# Residue replacements in a minibinder against UPF0235 protein DEP78_08920

The target is UPF0235 protein DEP78_08920 from Verrucomicrobiae, and the binder is a small helical protein. The structures and outcomes below are all computed, not measured: they are likely, but unverified, predictions from a structural model.

Target sequence: MVEVSQRKCLGSHREGVWMRLRVQPNARRDEWVGPQGDCIKIRIAAPPVDAAANQRLLSFLSKRLRRSKSTLQITRGHTSREKTVLLKGCSLSDLPESLRSQG
Starting design, the first running best: MSIMERFKKYYEKLSEEDKRKLKKAAREHDEELDEKAINEGLNKMSVEEQNEIMAEVAKKYLRKNGLSKKIEEIKKEFGELGIGYFLSYVYAEQ

The two are predicted to dock like this:
């Protein structure tokens, strides 16, 4: 019997909260789609090729999470559609409940 | 024609050997950018500075993986900053 490892899209970190994202580029608008599997799906209205796309993602998250952009850092996947972002200086309990739930 | 379609057409014309080398270079490129974000504050730099660094790191790994002669070809097709953009495209499509 093969056990399937369960993964989550948010978790505690020593410096804050990590978020695992799947980014859909070239969208009509920036959009928080929500948890899908082990990632939070985000649509970004930008080609997926340069630092401007990453900055647009961080700006979108800053507004969505009501946190300063300076507290957000991509820690993995700078050129990948699957990214990890660290939210510095907060805990899971500091985030809106809608971000922690599936619905 | 969009930049993404131009990247795809260029990529599809490459030999299988060059594609293999390019995929490896693109992965290493992404890994070094992640390291620079952690250790050197890449995310805090201007977009222009980040794009320049992405291009320089891309050239490093193209050379490391035996694709040095492709650097000028890619530059001619997509511009200096396009070198980094193209490797980002290659990795994102994996």
């Amino acid at each position: 019997m093969v056990e399937v490892s369960q993964r989550k899209c948010l978790g505690s970190h020593r410096e804050g909260v990590w978020m695992r994202l799947r980014v859909q580029p070239n969208a009509r608008r920036d959009e928080w789609v929500g948890p899908q599997g082990d990632c939070i799906k985000i649509r970004i209205a930008a080609p997926p090729v340069d630092a401007a796309a990453n900055q647009r993602l961080l700006s979108f998250l800053s507004k969505r999470l009501r946190r300063s952009k300076s507290t957000l850092q991509i820690t993995r996947g700078h050129t990948s559609r699957e990214k990890t972002v660290l939210l510095k200086g907060c805990s899971l309990s500091d985030l809106p409940e809608s971000l922690r739930s599936q619905g | 024609m969009s930049i993404m379609e131009r990247f795809k057409k260029y990529y599809e014309k490459l030999s299988e050997e060059d594609k293999r080398k390019l995929k490896k270079a693109a992965r290493e490129h992404d890994e070094e950018l992640d390291e620079k974000a952690i250790n050197e504050g890449l995310n805090k730099m201007s977009v222009e500075e980040q794009n320049e660094i992405m291009a320089e790191v891309a050239k490093k790994y193209l050379r490391k993986n035996g694709l040095s002669k492709k650097i000028e070809e890619i530059k001619k097709e997509f511009g200096e900053l396009g070198i980094g953009y193209f490797l980002s495209y290659v990795y994102a499509e994996q």

1. What happens when Tyr85, in helix 5 of the binder, becomes phenylalanine (Tyr85Phe)?
Result: Tyr85Phe is predicted to leave binding about unchanged, and the starting design stays the running best. Tyr85 packs against the target's Val49 and Asp50, and Phe85 packs against the same two residues. Elsewhere, the binder's Met54 loses its packing on Asp50. The two side chains differ only by a hydroxyl group, so the aromatic ring probably does most of the work here.

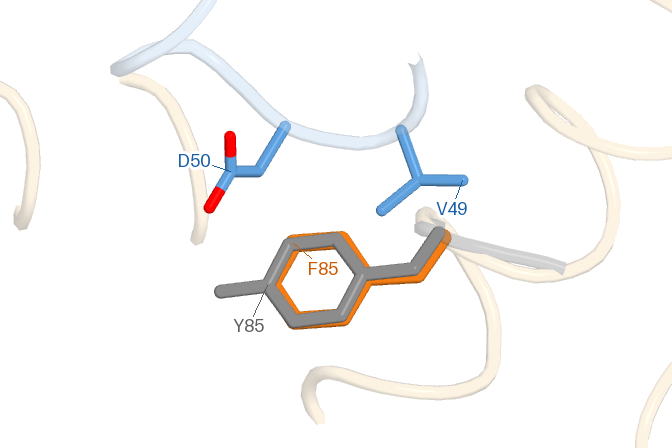
Close-up of Tyr85Phe beside the target's Val49 and Asp50, with the old side chain gray, the new one orange and the target's residues blue. Dashes in these pictures mark polar contacts in a single prediction; some don't hold up in repeat predictions, and the text doesn't count them.

2. How does the binder respond when Val47, in helix 3, is replaced by serine (Val47Ser)?
Result: This design underperforms the running best in silico, which is kept. Val47 packs on the target's Ala51, Ala52 and Gln55. Ser47 keeps only slight contact with all three, and the binder's Met54 no longer packs on Ala51. Serine is smaller and more polar than valine, which probably suits this largely nonpolar patch less well.

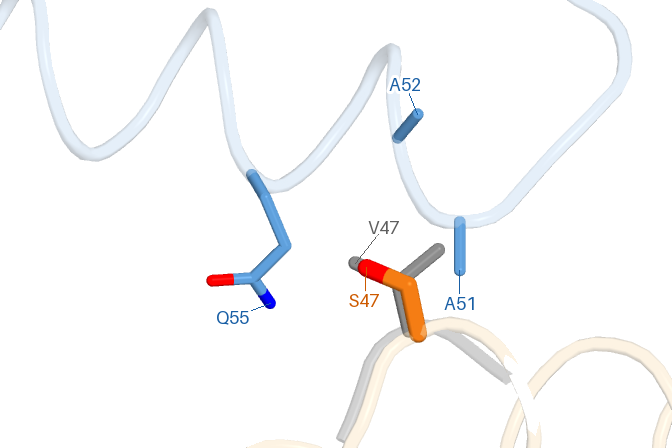
Close-up of Val47Ser with the target's Ala51, Ala52 and Gln55.

3. Is there room for a larger side chain at Ala37, in helix 2, when it becomes leucine (Ala37Leu)?
Result: Ala37Leu is predicted to impair binding severely, and the running best does not change. In the running best, the backbone of Ala37 hydrogen-bonds to the target's Gln73. With Leu37 the model finds no reliable placement for the binder, so there are no new contacts to compare. Leucine still has a backbone that could make this bond, so its extra bulk is the likelier problem.

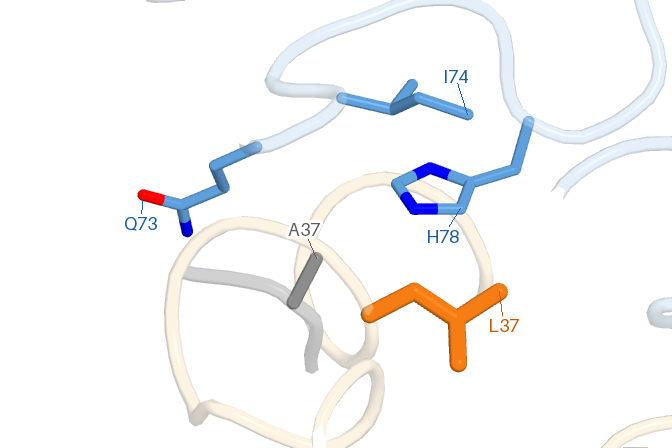
Close-up of Ala37Leu, laid onto the earlier design's pose, with the target's Gln73, Ile74 and His78.

4. What if Asp30, in helix 2, gives way to threonine (Asp30Thr)?
Result: The replacement underperforms by a wide margin in silico, so Asp30 stays. Asp30 packs on the target's Gly77 and Thr79, and its side chain hydrogen-bonds to the backbone of His78 and Thr79 and to Thr79 itself. For Thr30 the model offers no trustworthy pose. Threonine lacks aspartate's negative charge, and that loss may weaken this polar network.

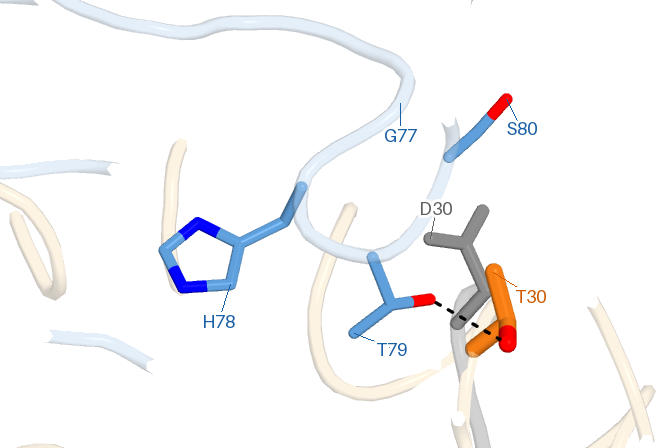
Close-up of Asp30Thr with the target's Gly77, His78, Thr79 and Ser80.

5. Can Asn51, in helix 3, be trimmed to alanine (Asn51Ala)?
Result: Binding is predicted to suffer badly, and the running best carries on unchanged. The side chain of Asn51 hydrogen-bonds to the backbone of the target's Ala51. The alanine variant has no dependable predicted pose. Alanine's side chain cannot form a hydrogen bond, so the loss of that bond is a reasonable explanation.

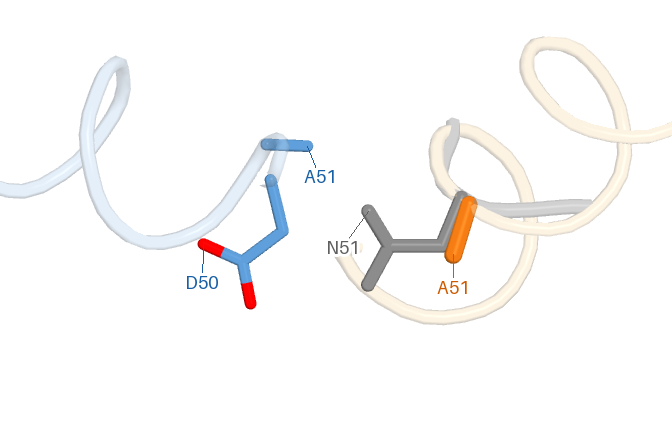
Close-up of Asn51Ala, laid onto the earlier design's pose, with the target's Asp50 and Ala51.

6. Does serine, smaller than threonine, serve at position 30 of helix 2 (Asp30Ser)?
Result: Asp30Ser is also predicted to impair binding strongly, and Asp30 is retained. Ser30 keeps a hydrogen bond to the target's Thr79 but loses the packing on Gly77 and Thr79 and the bonds to the backbone of His78 and Thr79. In helix 5, the binder's Ser88 stops packing on Val49. Like threonine, serine carries no charge, so a single remaining hydrogen bond seems a poor substitute for what aspartate provides.

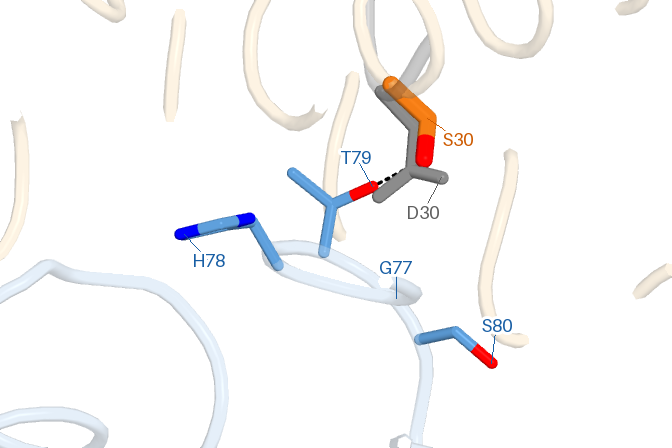
Close-up of Asp30Ser with the target's Gly77, His78, Thr79 and Ser80.

7. What changes when Met54, in helix 3, becomes phenylalanine (Met54Phe)?
Result: Met54Phe is predicted to improve binding, and the design carrying it becomes the running best. Met54 packs on the target's Asp50 and Ala51. Phe54 keeps both contacts and adds packing on Thr79. The broad aromatic ring probably covers more of the target's surface than methionine's flexible chain.

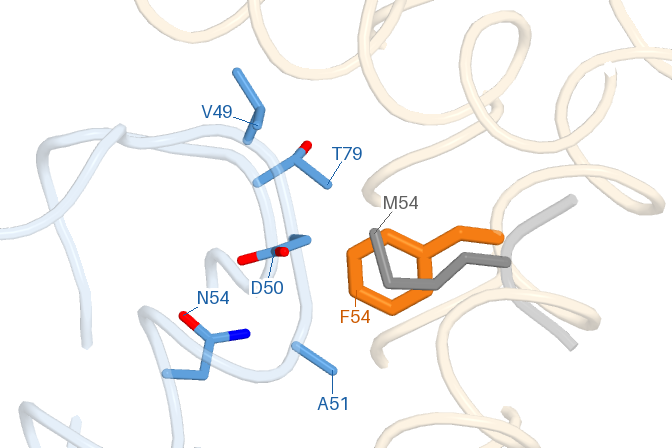
Close-up of Met54Phe with the target's Val49, Asp50, Ala51, Asn54 and Thr79.

8. With Phe54 now in place, how does histidine do at Gln50, in helix 3 (Gln50His)?
Result: The design falls far behind the running best in silico, and Gln50 stays. Gln50 packs on the target's Ala51, while the histidine variant yields no pose worth relying on. The contacts do not show why histidine fares so poorly.

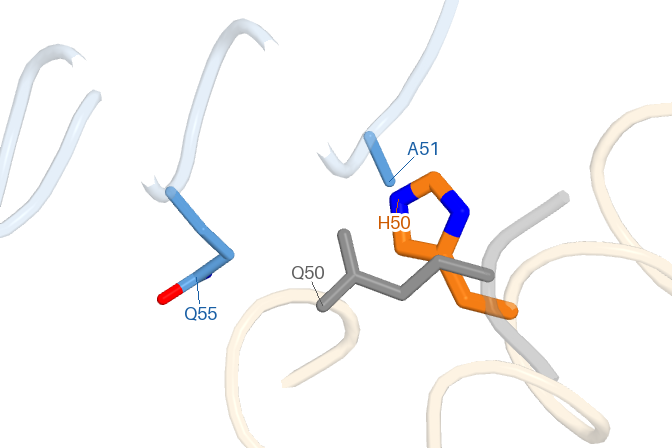
Close-up of Gln50His, laid onto the earlier design's pose, with the target's Ala51 and Gln55.

9. Asn43 sits in a loop of the binder. What does a negative charge do there (Asn43Asp)?
Result: Asn43Asp is predicted to impair binding greatly and is not carried forward. Asn43 packs on the target's Gln73, and its side chain hydrogen-bonds to the backbone of Ile74 and to His78. The model cannot place the aspartate variant with confidence. The two side chains are close in size, so the added charge is the likelier cause.

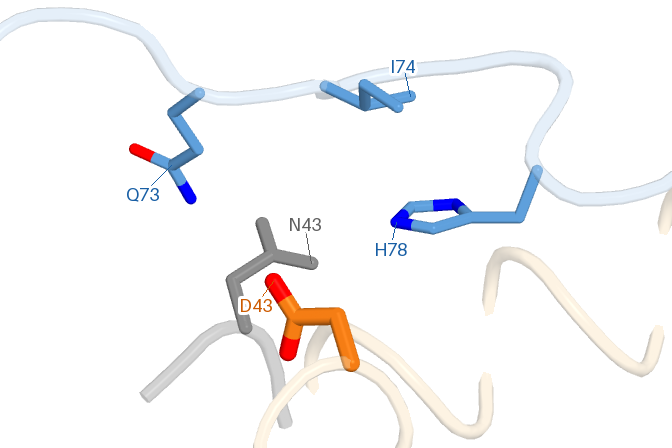
Close-up of Asn43Asp with the target's Gln73, Ile74 and His78.

10. Val47Ser returns, this time alongside Phe54. Does the new setting alter its effect?
Result: The replacement again underperforms in silico, now by a large margin, and Val47 is kept. In this running best, Val47 packs on the target's Ala51 and Ala52, whereas the serine variant has no firm predicted pose. The explanation from the first attempt still fits: a small polar side chain probably makes a weak partner for these alanines. Why the penalty is larger beside Phe54 is not clear from the contacts.

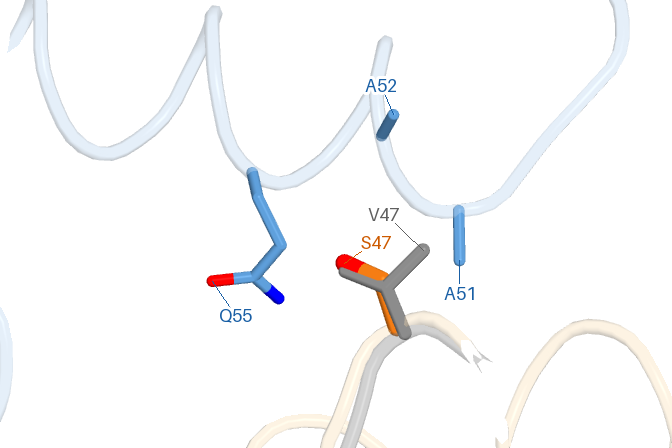
Close-up of Val47Ser, in the design with Phe54, with the target's Ala51, Ala52 and Gln55.

11. What if the charge at loop position 43 is positive instead (Asn43Lys)?
Result: Predicted binding drops sharply, and Asn43 remains. The same contacts are at stake: packing on the target's Gln73 and hydrogen bonds to the backbone of Ile74 and to His78. No convincing pose emerges for the lysine variant. Lysine is both longer than asparagine and charged, and either difference could matter.

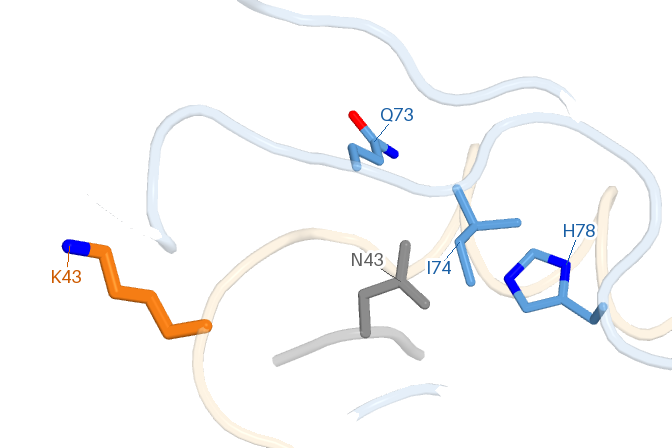
Close-up of Asn43Lys, laid onto the earlier design's pose, with the target's Gln73, Ile74 and His78.

12. How does helix 2 take a proline at position 37 (Ala37Pro)?
Result: Ala37Pro is predicted to impair binding, and the running best stands. Ala37 makes only light contact with the target's Gln73, Ile74 and His78, and Pro37 has no lasting contact at all. Nearby, the binder's Asn39 gains a hydrogen bond to His78 and Leu42 gains packing on it, but Asp30 loses its packing on Gly77 and its bond to the backbone of His78. Proline fits poorly inside helices, so a disturbed helix 2 may lie behind these shifts.

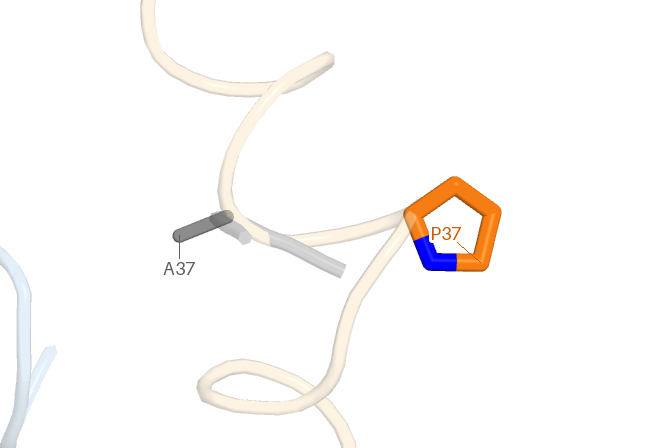
Close-up of Ala37Pro, with the old binder laid onto the new pose; no target residue is close enough to be drawn.

13. Does a longer acidic side chain do any better at loop position 43 (Asn43Glu)?
Result: Asn43Glu underperforms heavily in silico, so Asn43 stays once more. The variant has no settled pose in which asparagine's contacts with the target's Gln73, Ile74 and His78 could be traced. Aspartate, lysine and glutamate all carry a charge that asparagine lacks, which suggests that this site favors a neutral polar side chain.

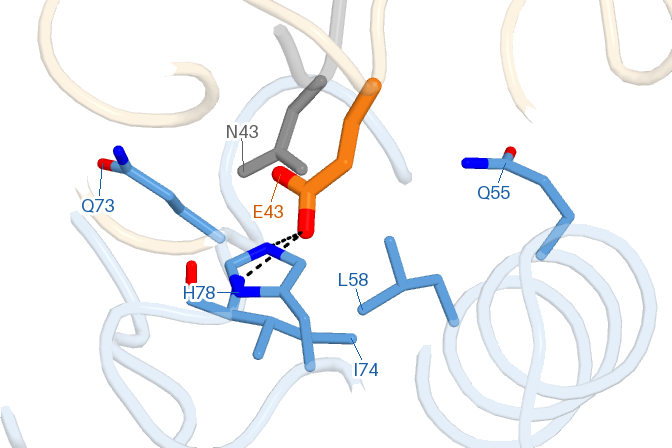
Close-up of Asn43Glu with the target's Gln55, Leu58, Gln73, Ile74 and His78.

14. What does a large aromatic residue do at position 51 of helix 3 (Asn51Tyr)?
Result: The outcome is predicted to be far worse, and Asn51 is retained. Its side-chain hydrogen bond to the backbone of the target's Ala51 is again what stands to be lost, and the tyrosine variant gives no reliable pose. Tyrosine can form hydrogen bonds, so its much greater size is the more likely obstacle.

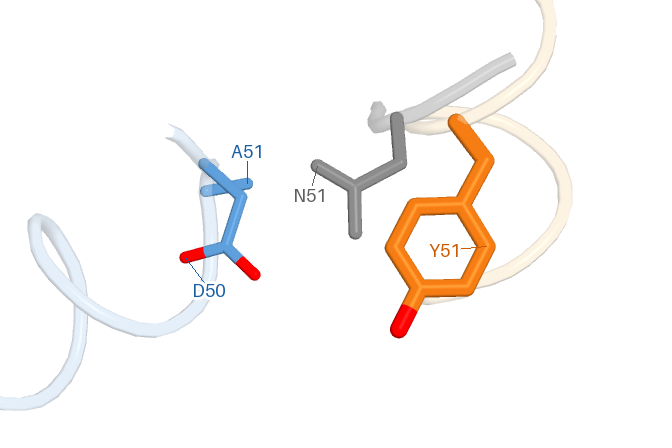
Close-up of Asn51Tyr, laid onto the earlier design's pose, with the target's Asp50 and Ala51.

15. Can a nonpolar side chain stand in for Asp34, in helix 2 (Asp34Leu)?
Result: Asp34Leu is predicted to impair binding severely and is dropped. Asp34 packs on the target's Arg76, and its side chain hydrogen-bonds to the backbone of Gly77 and His78 and to His78 itself. The leucine variant has no pose the model supports. Leucine cannot make those hydrogen bonds, and it probably offers too little in exchange.

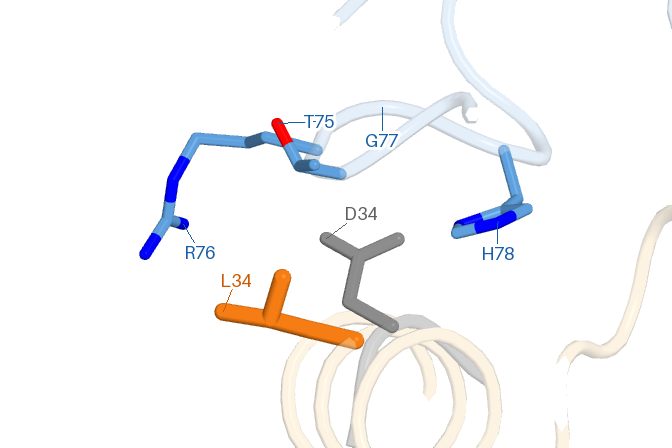
Close-up of Asp34Leu with the target's Thr75, Arg76, Gly77 and His78.

16. Does Ala37Leu fare differently now that Phe54 is present?
Result: It does not: the variant trails the running best by a wide margin in silico, and Ala37 stays. Ala37 touches the target's Gln73, Ile74 and His78 only lightly, and with leucine the model again fails to settle on a pose. Extra bulk remains the most plausible reason.

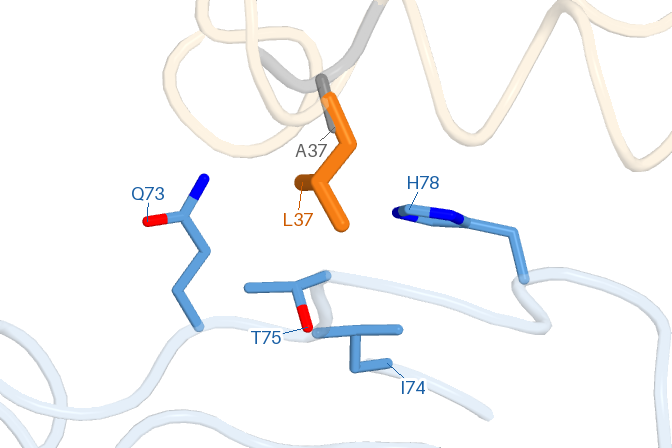
Close-up of Ala37Leu, in the design with Phe54 and laid onto the earlier design's pose, with the target's Gln73, Ile74, Thr75 and His78.

17. What follows when Ser88, in helix 5, becomes arginine (Ser88Arg)?
Result: Ser88Arg is predicted to weaken binding greatly, and Ser88 is kept. Ser88 hydrogen-bonds to the backbone of the target's Val49 and packs on Val49 and Thr79. Arg88 makes more contacts: hydrogen bonds to the backbone of Pro48 and Asp50 and to Asn54, with packing on Pro48, Val49 and Thr79. It also brings its positive charge close to the target's Lys83, and this repulsion may be part of the cost. A longer list of contacts does not guarantee a better prediction.

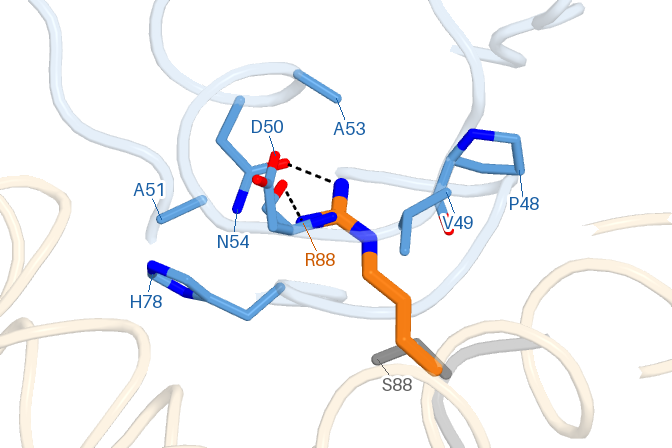
Close-up of Ser88Arg with the target's Pro48, Val49, Asp50, Ala51, Ala53, Asn54 and His78.

18. Position 34 of helix 2 comes up again, now with an aromatic residue. What does Asp34Tyr do?
Result: Asp34Tyr outperforms the running best in silico and replaces it, so the design now carries both Phe54 and Tyr34. The hydrogen bonds of Asp34 to Gly77 and His78 are gone, while Tyr34 packs on the target's Thr75 and Arg76. The binder also shifts in its predicted pose: Asp30 trades its contacts with Gly77 and the backbone of His78 for a salt bridge with Arg76, Ile38 packs on Thr75, and Met4 moves from Pro48 to Arg81. Tyrosine's large ring probably makes up for the lost hydrogen bonds where leucine does not, though the shift may contribute as much as the ring.

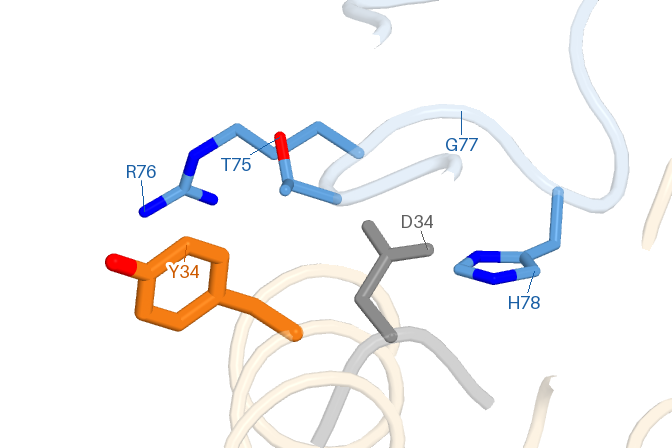
Close-up of Asp34Tyr with the target's Thr75, Arg76, Gly77 and His78.

19. Does tyrosine at Gln94, the last residue of the chain, reach the target (Gln94Tyr)?
Result: Gln94Tyr is predicted to impair binding, and the running best is unchanged. Neither Gln94 nor Tyr94 holds a steady contact with the target. The one listed loss is the packing of the binder's Ile38 on Thr75, which does little to explain the result.

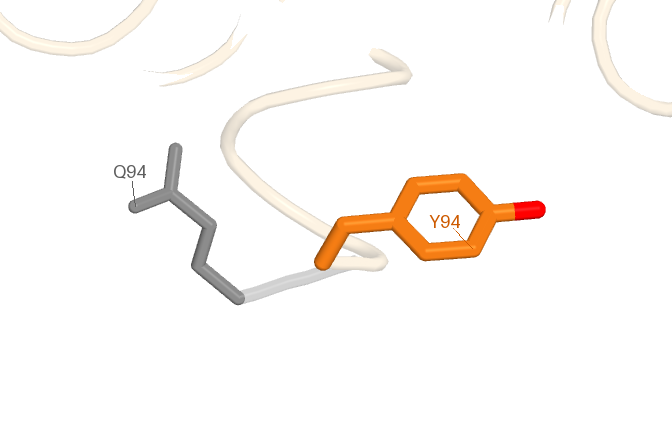
Close-up of Gln94Tyr, with the old binder laid onto the new pose; no target residue is close enough to be drawn.

The overall best is the design with Met54Phe and Asp34Tyr, which is predicted to bind far better than the starting design.

Final design: MSIMERFKKYYEKLSEEDKRKLKKAAREHDEELYEKAINEGLNKMSVEEQNEIFAEVAKKYLRKNGLSKKIEEIKKEFGELGIGYFLSYVYAEQ

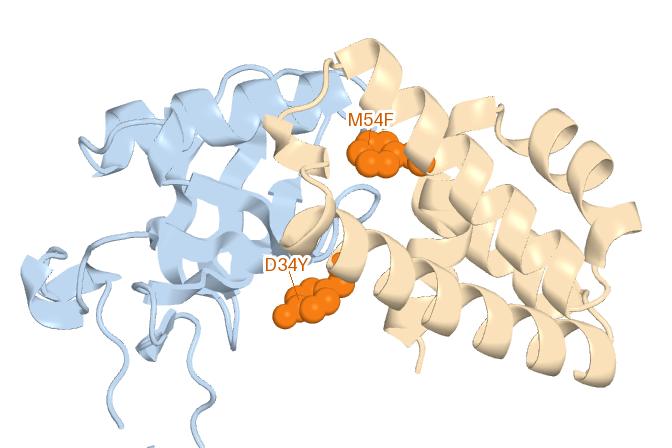
The whole final complex, with the target pale blue, the binder pale orange and the side chains that differ from the start shown as orange spheres.

What this target wants from a binder

The predictions favor a binder that grips two neighboring parts of the target. Around the target's Pro48 to Ala52, they favor a nonpolar side chain at position 47, where valine outperforms serine in both settings, and an aromatic one at 54, where phenylalanine also reaches Thr79. Position 85 accepts tyrosine or phenylalanine about equally. Asparagine is favored at 51, where its side chain bonds to the target's backbone; alanine lacks that ability and tyrosine is probably too large. Glutamine is favored over histidine at 50, for reasons that remain unclear.

Along the target's Gln73 to Arg81, aspartate is favored at 30, where neither serine nor threonine replaces it, and in the final design it pairs with the positive Arg76. Position 34 favors tyrosine over aspartate, and either over leucine, though the tyrosine result comes with a shifted pose. Asparagine suits 43, and every charged replacement there is predicted to do badly. Alanine suits 37, where leucine and proline both fall short. Serine suits 88, where arginine brings positive charge near Lys83.

The things to avoid, then, are bulk at 37, charge at 43, the loss of the side-chain hydrogen bond at 51 and added positive charge near the target's own. Contacts alone are an incomplete guide, as the arginine at 88 shows.